A binding site that mixes greasy and polar side chains poses a double problem. The binder has to shield the nonpolar surface from water, yet any polar group it buries along the way needs a new hydrogen-bond partner. Here a nanobody faces such a site, formed by the helices, strands and loops of a bacterial Amphi-Trp domain-containing protein. All structures, and every verdict on whether a mutation helps binding, come from computation rather than measurement.

Target sequence: MTPERWETIKQSVKKQFKVEEEGAEDLLVETGEGSVKQGEAEFVIFESPLGRLKLQLQKKPKLEEKKFHYSHQQGKGARVEYKFSEDEIVLTFKAYKWDDAQDEWKEMDADKFSNF

Starting nanobody: EVQLVESGGGVVQPGGSLRLSCAASGSTVSDNIMAWYRQAPGKQRELVALIILDLPFNSADSVKGRFTISRVNAKDTVYLQMNSLRPEDTALYYCYMRRYAGGRTGDYWGQGTLVTVSS

The two are predicted to dock like this:
């Protein structure tokens, strides 16, 4: 997925469907020390013949290194540090359909879009 | 005038495969929404698969992983690959196009192709 292709998709959706919402959002992951921002995403939510769909372009810095840090004071345990690229971004396309029965977004065809 | 012509339907045993084709004339398929719908006797027409530009979607869990929509722009043709067919897949299958041209949208339907999955 390229930024240019994503913009084309967004504009096509806006022309052909009723868009309920579009914007940007933070991608958060829960850790033992709280939520950590993993990256950012752009999204569009619209009504379709398939139901309510959410398309998302995730923008995450490439993970370069996972480090374990050991405390030398008082034999304290290790902590984990993640090192992300400052200038390399991984783009991932995701699609979701709203599941009325469970009141949640369900990812659609996860493996089909992994190489998009 | 936009016309959609389906083909590839027929009778197949459970577990078999079929590939449906939809040939478009009077419009390209590349910049339009293309879809397959099906309608079993006595039931409402339901969406099976949808493609927006190059984004393929499957409509329901019952067809997930079994049906794949694709498009060949050079042929102005859309396909539905149907694998692991079940008797409940028996229906009339319709090609659908939503065309955006000249600031307006239009909906176009084919006449349908019959798929029968018999045990």
């Amino acid at each position: 997925m390229t930024p240019e292709r994503w913009e084309t998709i967004k504009q096509s959706v806006k022309k052909q469907f009723k868009v309920e919402e579009e914007g940007a959002e933070d991608l958060l992951v829960e850790t033992g020390e709280g939520s950590v921002k993993q990256g950012e995403a752009e999204f569009v939510i619209f009504e379709s013949p398939l139901g309510r769909l959410k398309l998302q372009l995730q923008k995450k810095p490439k993970l370069e290194e996972k480090k374990f840090h050991y405390s030398h004071q008082q034999g304290k345990g290790a902590r984990v540090e993640y090192k992300f690229s400052e200038d390399e971004i991984v783009l991932t396309f995701k699609a979701y359909k709203w599941d009325d029965a469970q009141d949640e977004w369900k990812e659609m065809d996860a493996d089909k879009f992994s190489n998009f | 005038e936009v016309q959609l012509v389906e083909s590839g339907g027929g009778v197949v045993q459970p577990g078999g495969s079929l590939r449906l084709s939809c040939a478009a004339s009077g419009s390209t398929v590349s910049d339009n929404i293309m879809a397959w719908y099906r309608q079993a006797p006595g039931k409402q027409r339901e969406l099976v698969a949808l493609i927006i530009l190059d984004l393929p979607f499957n409509s329901a869990d019952s067809v997930k992983g079994r049906f794949t929509i694709s498009r060949v722009n050079a042929k102005d043709t859309v396909y539905l690959q149907m694998n692991s067919l079940r008797p409940e897949d028996t229906a009339l299958y319709y090609c659908y196009m939503r065309r955006y041209a000249g600031g307006r949208t239009g909906d176009y339907w084919g006449q349908g192709t019959l798929v029968t999955v018999s045990s």

Residues are numbered sequentially along each chain, not by an antibody scheme. Mutations are always in the binder, and each design builds on the best design so far. The starting nanobody cannot be placed reliably on the target, so its contacts are unknown.

## Design 1: P56->A and F57->N

These CDR2 mutations remove a rigid proline and an aromatic ring. Predicted affinity decreases relative to the start. The placement remains uncertain, so contacts offer no explanation.

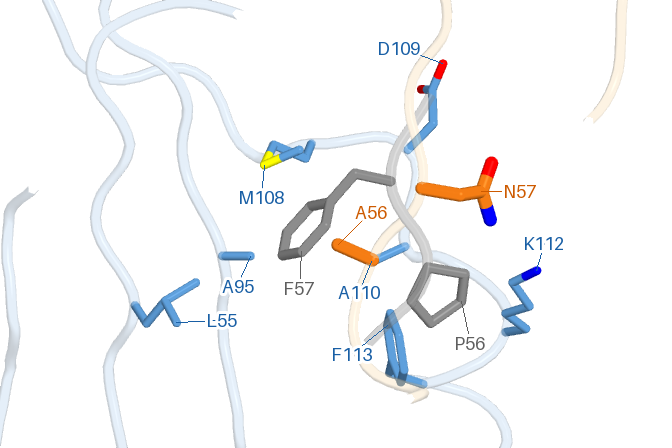
P56->A and F57->N near target L55, M108, K112 and F113, with old side chains in gray, new ones in orange and target residues in blue. These views use one predicted model apiece and draw its polar contacts as dashes; only those that persist from model to model count as bonds in the text.

## Design 2: I52->R and R98->P

A branched hydrocarbon in CDR2 becomes a long cation, while CDR3 trades an arginine for proline. The computed outcome against the start is a loss. Again there is no trustworthy complex to interpret.

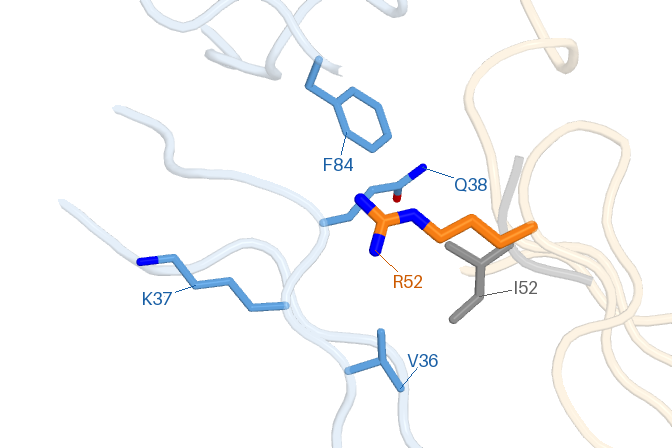
I52->R near target V36, K37, Q38 and F84, with the old binder overlaid on the new pose.

## Design 3: L50->M and L55->I

Both CDR2 mutations alter shape while keeping the side chain nonpolar. The predicted bottom line is that binding is about the same. No definite pose emerges, and the start remains the best design so far.

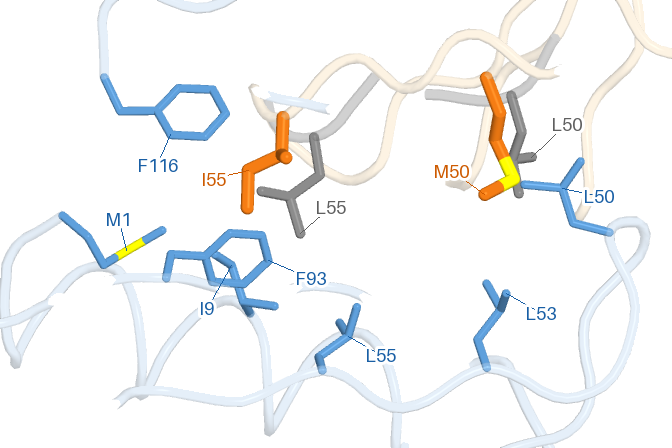
Binder L50->M and L55->I near target I9, L50, F93 and F116.

## Design 4: I52->S and S59->E

CDR2 swaps an isoleucine for a small hydroxyl side chain and gains an acid. If these mutations are applied, binding is expected to go down. The binder's position is still unresolved, as is the cause.

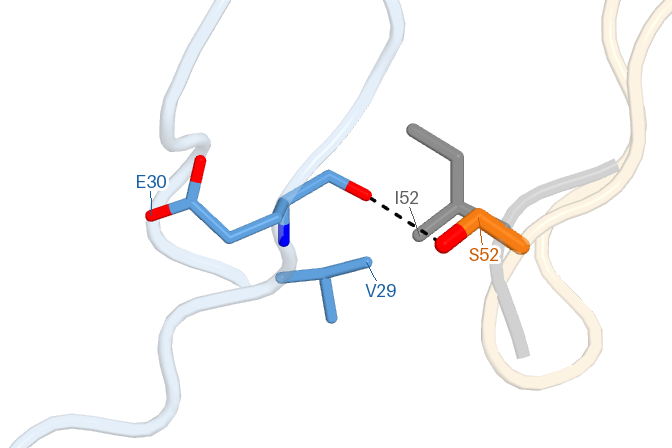
I52->S near target V29 and E30, with the old binder overlaid on the new pose.

## Design 5: D54->L and Y100->L

Leucines replace an acid in CDR2 and an aromatic residue in CDR3. Once they are introduced, the nanobody becomes a weaker binder in the prediction. It still has no dependable pose to show why.

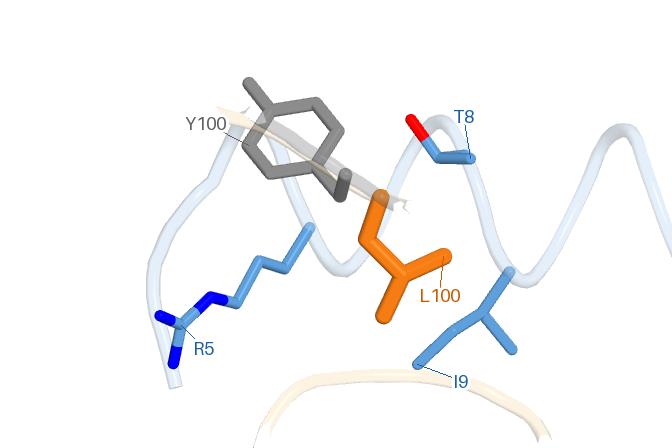
Y100->L near target R5, T8 and I9, with the old binder overlaid on the new pose.

## Design 6: L53->N

A CDR2 leucine with no established contacts becomes an amide of similar size. Predicted affinity increases sharply over the start, making this the best design so far.

The binder now takes a definite position, with N53 resting against target I9 and hydrogen bonding to target S12. Asparagine probably suits this helix face because it can lie beside a hydrocarbon while pairing with a hydroxyl, which leucine cannot do.

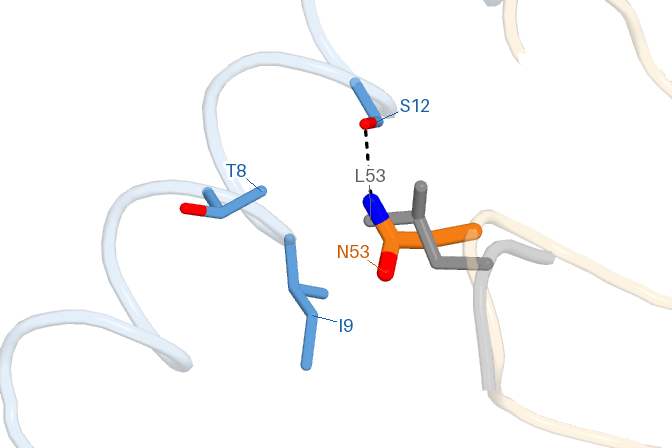
L53->N beside target T8, I9 and S12.

## Design 7: D31->K and I33->V

In CDR1, D31 makes a backbone hydrogen bond with target Q16, and I33 lies against target Q16 and F17. The mutations reverse a charge and trim a carbon. The computed outcome, compared with design 6, is a large loss.

The defined pose disappears. A lysine may be unwelcome near the target's K15 and K18, or valine may cover F17 poorly; the pair cannot separate these possibilities.

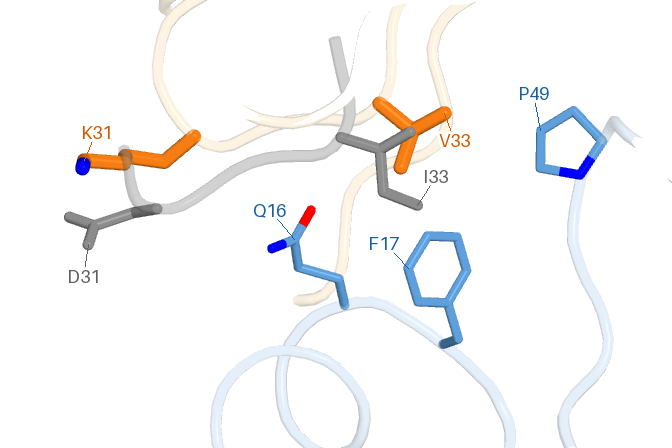
D31->K and I33->V near target Q16, F17 and P49.

## Design 8: I33->P and D107->E

Proline replaces the isoleucine touching target Q16 and F17, and a CDR3 acid with no lasting target contact grows by one carbon. The bottom line is improved predicted binding over design 6, and both mutations are carried forward.

P33 keeps the same partners, E107 stays out of steady contact, and binder Y100 gains a backbone hydrogen bond with target Q16. Proline may stiffen CDR1 while preserving a compact nonpolar surface, though its contribution is not isolated.

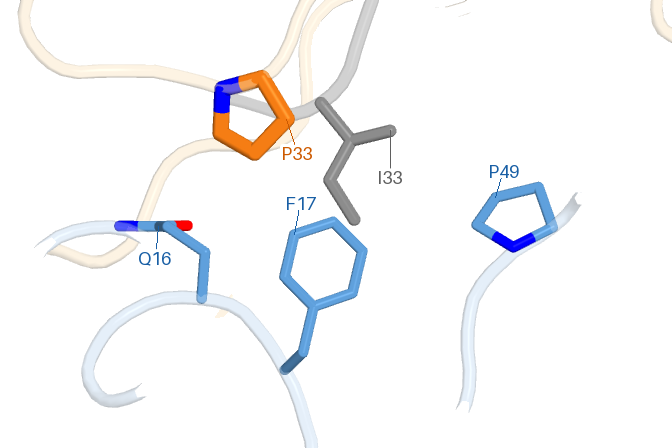
I33->P beside target Q16, F17 and P49.

## Design 9: F57->Y and R99->Q

Binder F57 nestles among target L50, L55, M108 and F113, while R99 only grazes target Q16. If the ring gains a hydroxyl and the arginine becomes glutamine, binding is expected to fall far below that of design 8.

The pose shifts. Y57 hydrogen bonds to the backbone of target K112 and reaches F116, but leaves target L55 and M108. Binder I52 loses target F46, and Q99 has no steady partner. The hydroxyl may draw the ring away from its greasy seat, although losing the arginine could also matter.

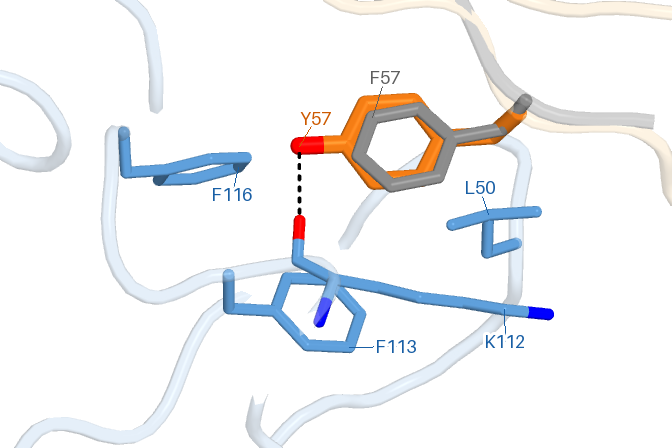
F57->Y near target L50, K112, F113 and F116, with the old binder overlaid on the new pose.

## Design 10: P33->Q

The proline against target Q16 and F17 gives way to a flexible, polar side chain. Once glutamine is introduced, the nanobody is predicted to be a much weaker binder than design 8.

Q33 hydrogen bonds to the backbone of target Q16 and touches F17 and P49. However, the binder moves, separating its I52 from target F46 and its N53 from target I9. The new hydrogen bond apparently cannot repay the disturbed packing.

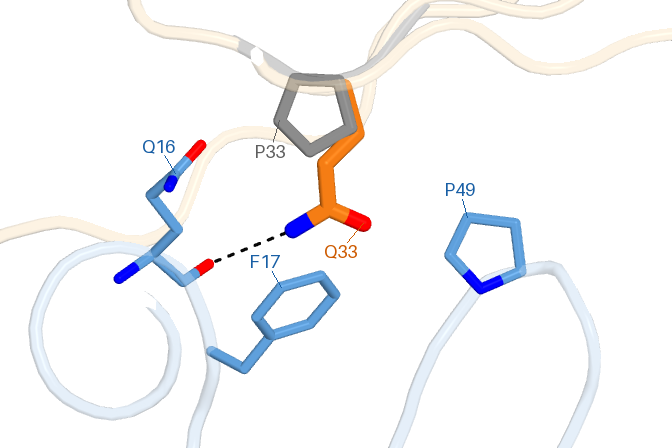
P33->Q near target Q16, F17 and P49, with the old binder overlaid on the new pose.

## Design 11: S59->Y

A CDR2 serine that just brushes target L50 becomes a large aromatic residue. Predicted affinity decreases steeply from design 8, and the binder can no longer be placed reliably. The serine's light contact probably does not mean there is room for a ring.

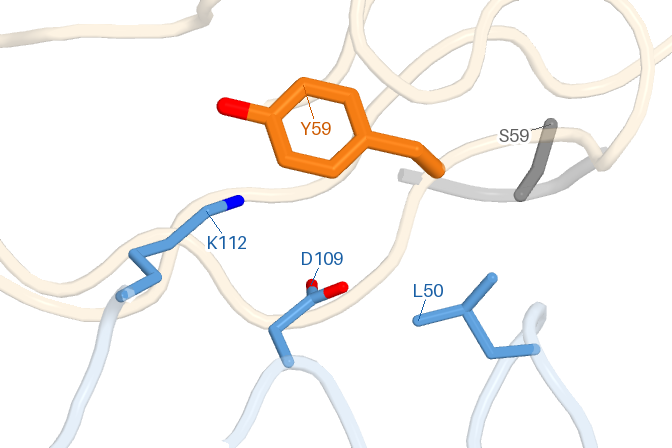
S59->Y near target L50, D109 and K112, with the variant overlaid on the earlier pose.

## Design 12: D31->E and R98->Q

Binder D31 now only skims target Q16, while R98 in CDR3 hydrogen bonds to that residue's backbone. One mutation lengthens the acid, and the other removes a positive charge. The computed outcome against design 8 is a gain, giving a new best design so far.

E31 makes a backbone hydrogen bond with target Q16. Q98 settles against target P49, as do binder L50 and Y96. Binder N53 hydrogen bonds to target S12 but loses I9, and binder F57 loses target L55. A shorter, neutral residue at 98 may let the binder close around P49, but the two mutations share the credit.

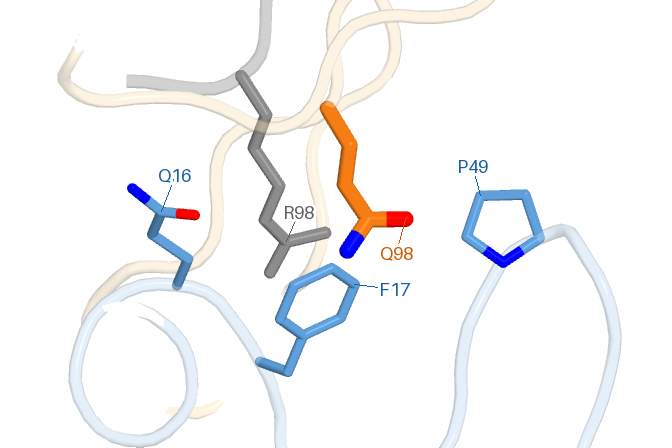
R98->Q beside target Q16, F17 and P49.

## Design 13: E31->Q and L50->D

Binder E31, linked to target Q16 by a backbone hydrogen bond, loses its charge, while binder L50, which covers target P49, acquires one. The predicted bottom line is much poorer binding than design 12.

No reliable pose survives. Pressing a carboxylate against a proline ring would cost hydration and offer no partner, so D50 is a plausible cause, though Q31 may contribute.

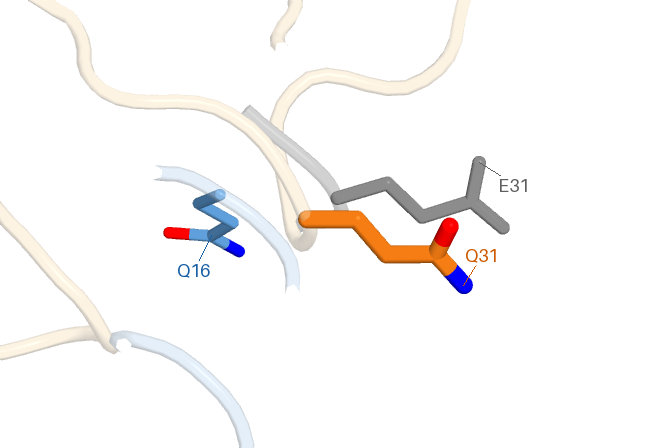
E31->Q near target Q16, with the variant overlaid on the earlier pose.

## Design 14: P33->I and S59->L

Binder P33, against target Q16 and F17, reverts to isoleucine, and S59, at the edge of target L50, becomes leucine. If both are applied, binding is expected to drop far below that of design 12.

The placement again becomes uncertain. Isoleucine was compatible with a defined pose in design 6, whereas enlarging position 59 also erased the pose in design 11. That casts suspicion on crowding at 59 without clearing the reversion.

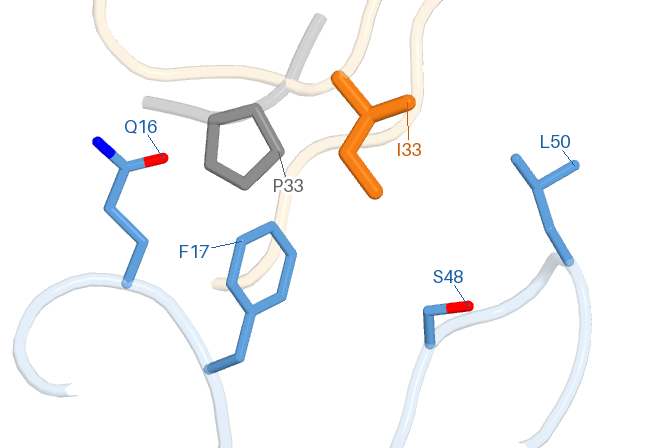
P33->I near target Q16, F17, S48 and L50.

## Design 15: P33->Y and N53->L

A large aromatic residue replaces the proline touching target Q16 and F17, and leucine replaces the asparagine bonded to target S12. Once both are introduced, the modelled nanobody becomes a far weaker binder than design 12.

Binder L53 touches target T8, I9 and S12 but cannot make the side-chain hydrogen bond. Y33 meets target F17 and P49 while giving up Q16, and binder L50 and Y96 lose P49. Tyrosine may be displacing its neighbors, and extra nonpolar contacts elsewhere do not appear to compensate.

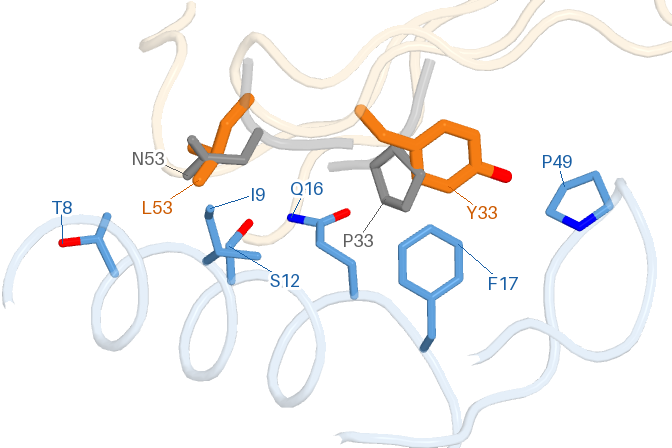
P33->Y and N53->L near target T8, I9, S12, Q16, F17 and P49.

## Design 16: N53->D and L55->F

Binder N53 hydrogen bonds to target S12, and binder L55 sits among target I9, F93 and F116. With an acid and an aromatic ring in their places, predicted affinity decreases relative to design 12.

D53 only brushes target T8, I9 and S12, without the hydrogen bond. F55 keeps target I9 and F116 and reaches M1 and R5, but loses F93. The acid may be harder to strip of water than the amide, or the ring may sit less deeply than leucine.

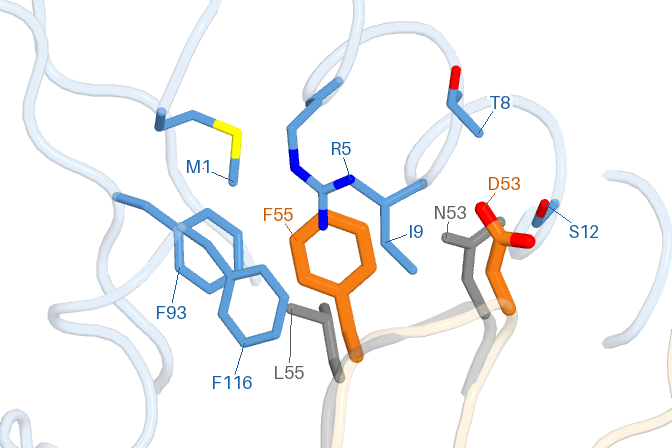
Binder N53->D and L55->F near target R5, I9, S12, F93 and F116.

## The resulting nanobody

Design 12 is the best overall, carrying D31->E, I33->P, L53->N, R98->Q and D107->E. It has a confidently modelled interface and is predicted to bind far better than the start.

Final sequence: EVQLVESGGGVVQPGGSLRLSCAASGSTVSENPMAWYRQAPGKQRELVALIINDLPFNSADSVKGRFTISRVNAKDTVYLQMNSLRPEDTALYYCYMQRYAGGRTGEYWGQGTLVTVSS

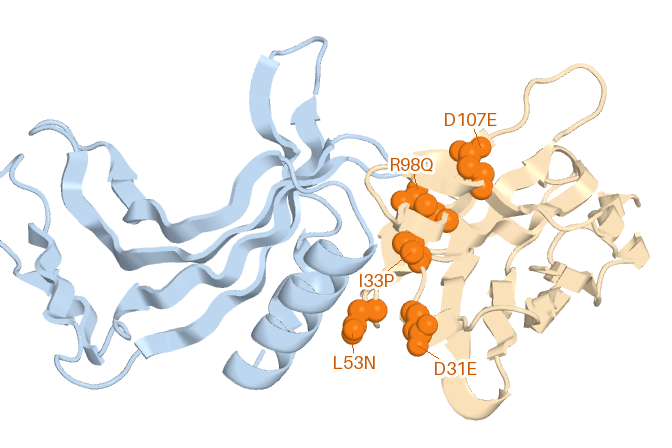
The whole final complex, with the target pale blue, the binder pale orange and side chains that differ from the start as orange spheres.

The predictions favor a nonpolar CDR2 surface with well-placed polar groups beside it. Binder I52 covers target F17 and F46, binder L55 meets target I9, F93 and F116, and binder F57 meets target L50, M108 and F113. Asparagine at binder position 53, hydrogen bonded to target S12, has the clearest support from a single mutation. Binder D54 adds a salt bridge to target R5, and P56 a backbone hydrogen bond with target K112, though neither was tested alone.

Around target Q16 and F17, the favored binder has a compact proline at 33, glutamate at 31 and tyrosine at 100, which also reaches target K18. Target P49 is best served by uncharged neighbors, here binder L47, L50, Y96 and Q98.

The predictions argue against glutamine at binder position 33 and bulk at 59. With less certainty, because these mutations came in pairs, they also discourage lysine at 31, tyrosine at 33 or 57, an acid at 50 or 53, and phenylalanine at 55. A new hydrogen bond is unlikely to help if making it unseats the surrounding packing.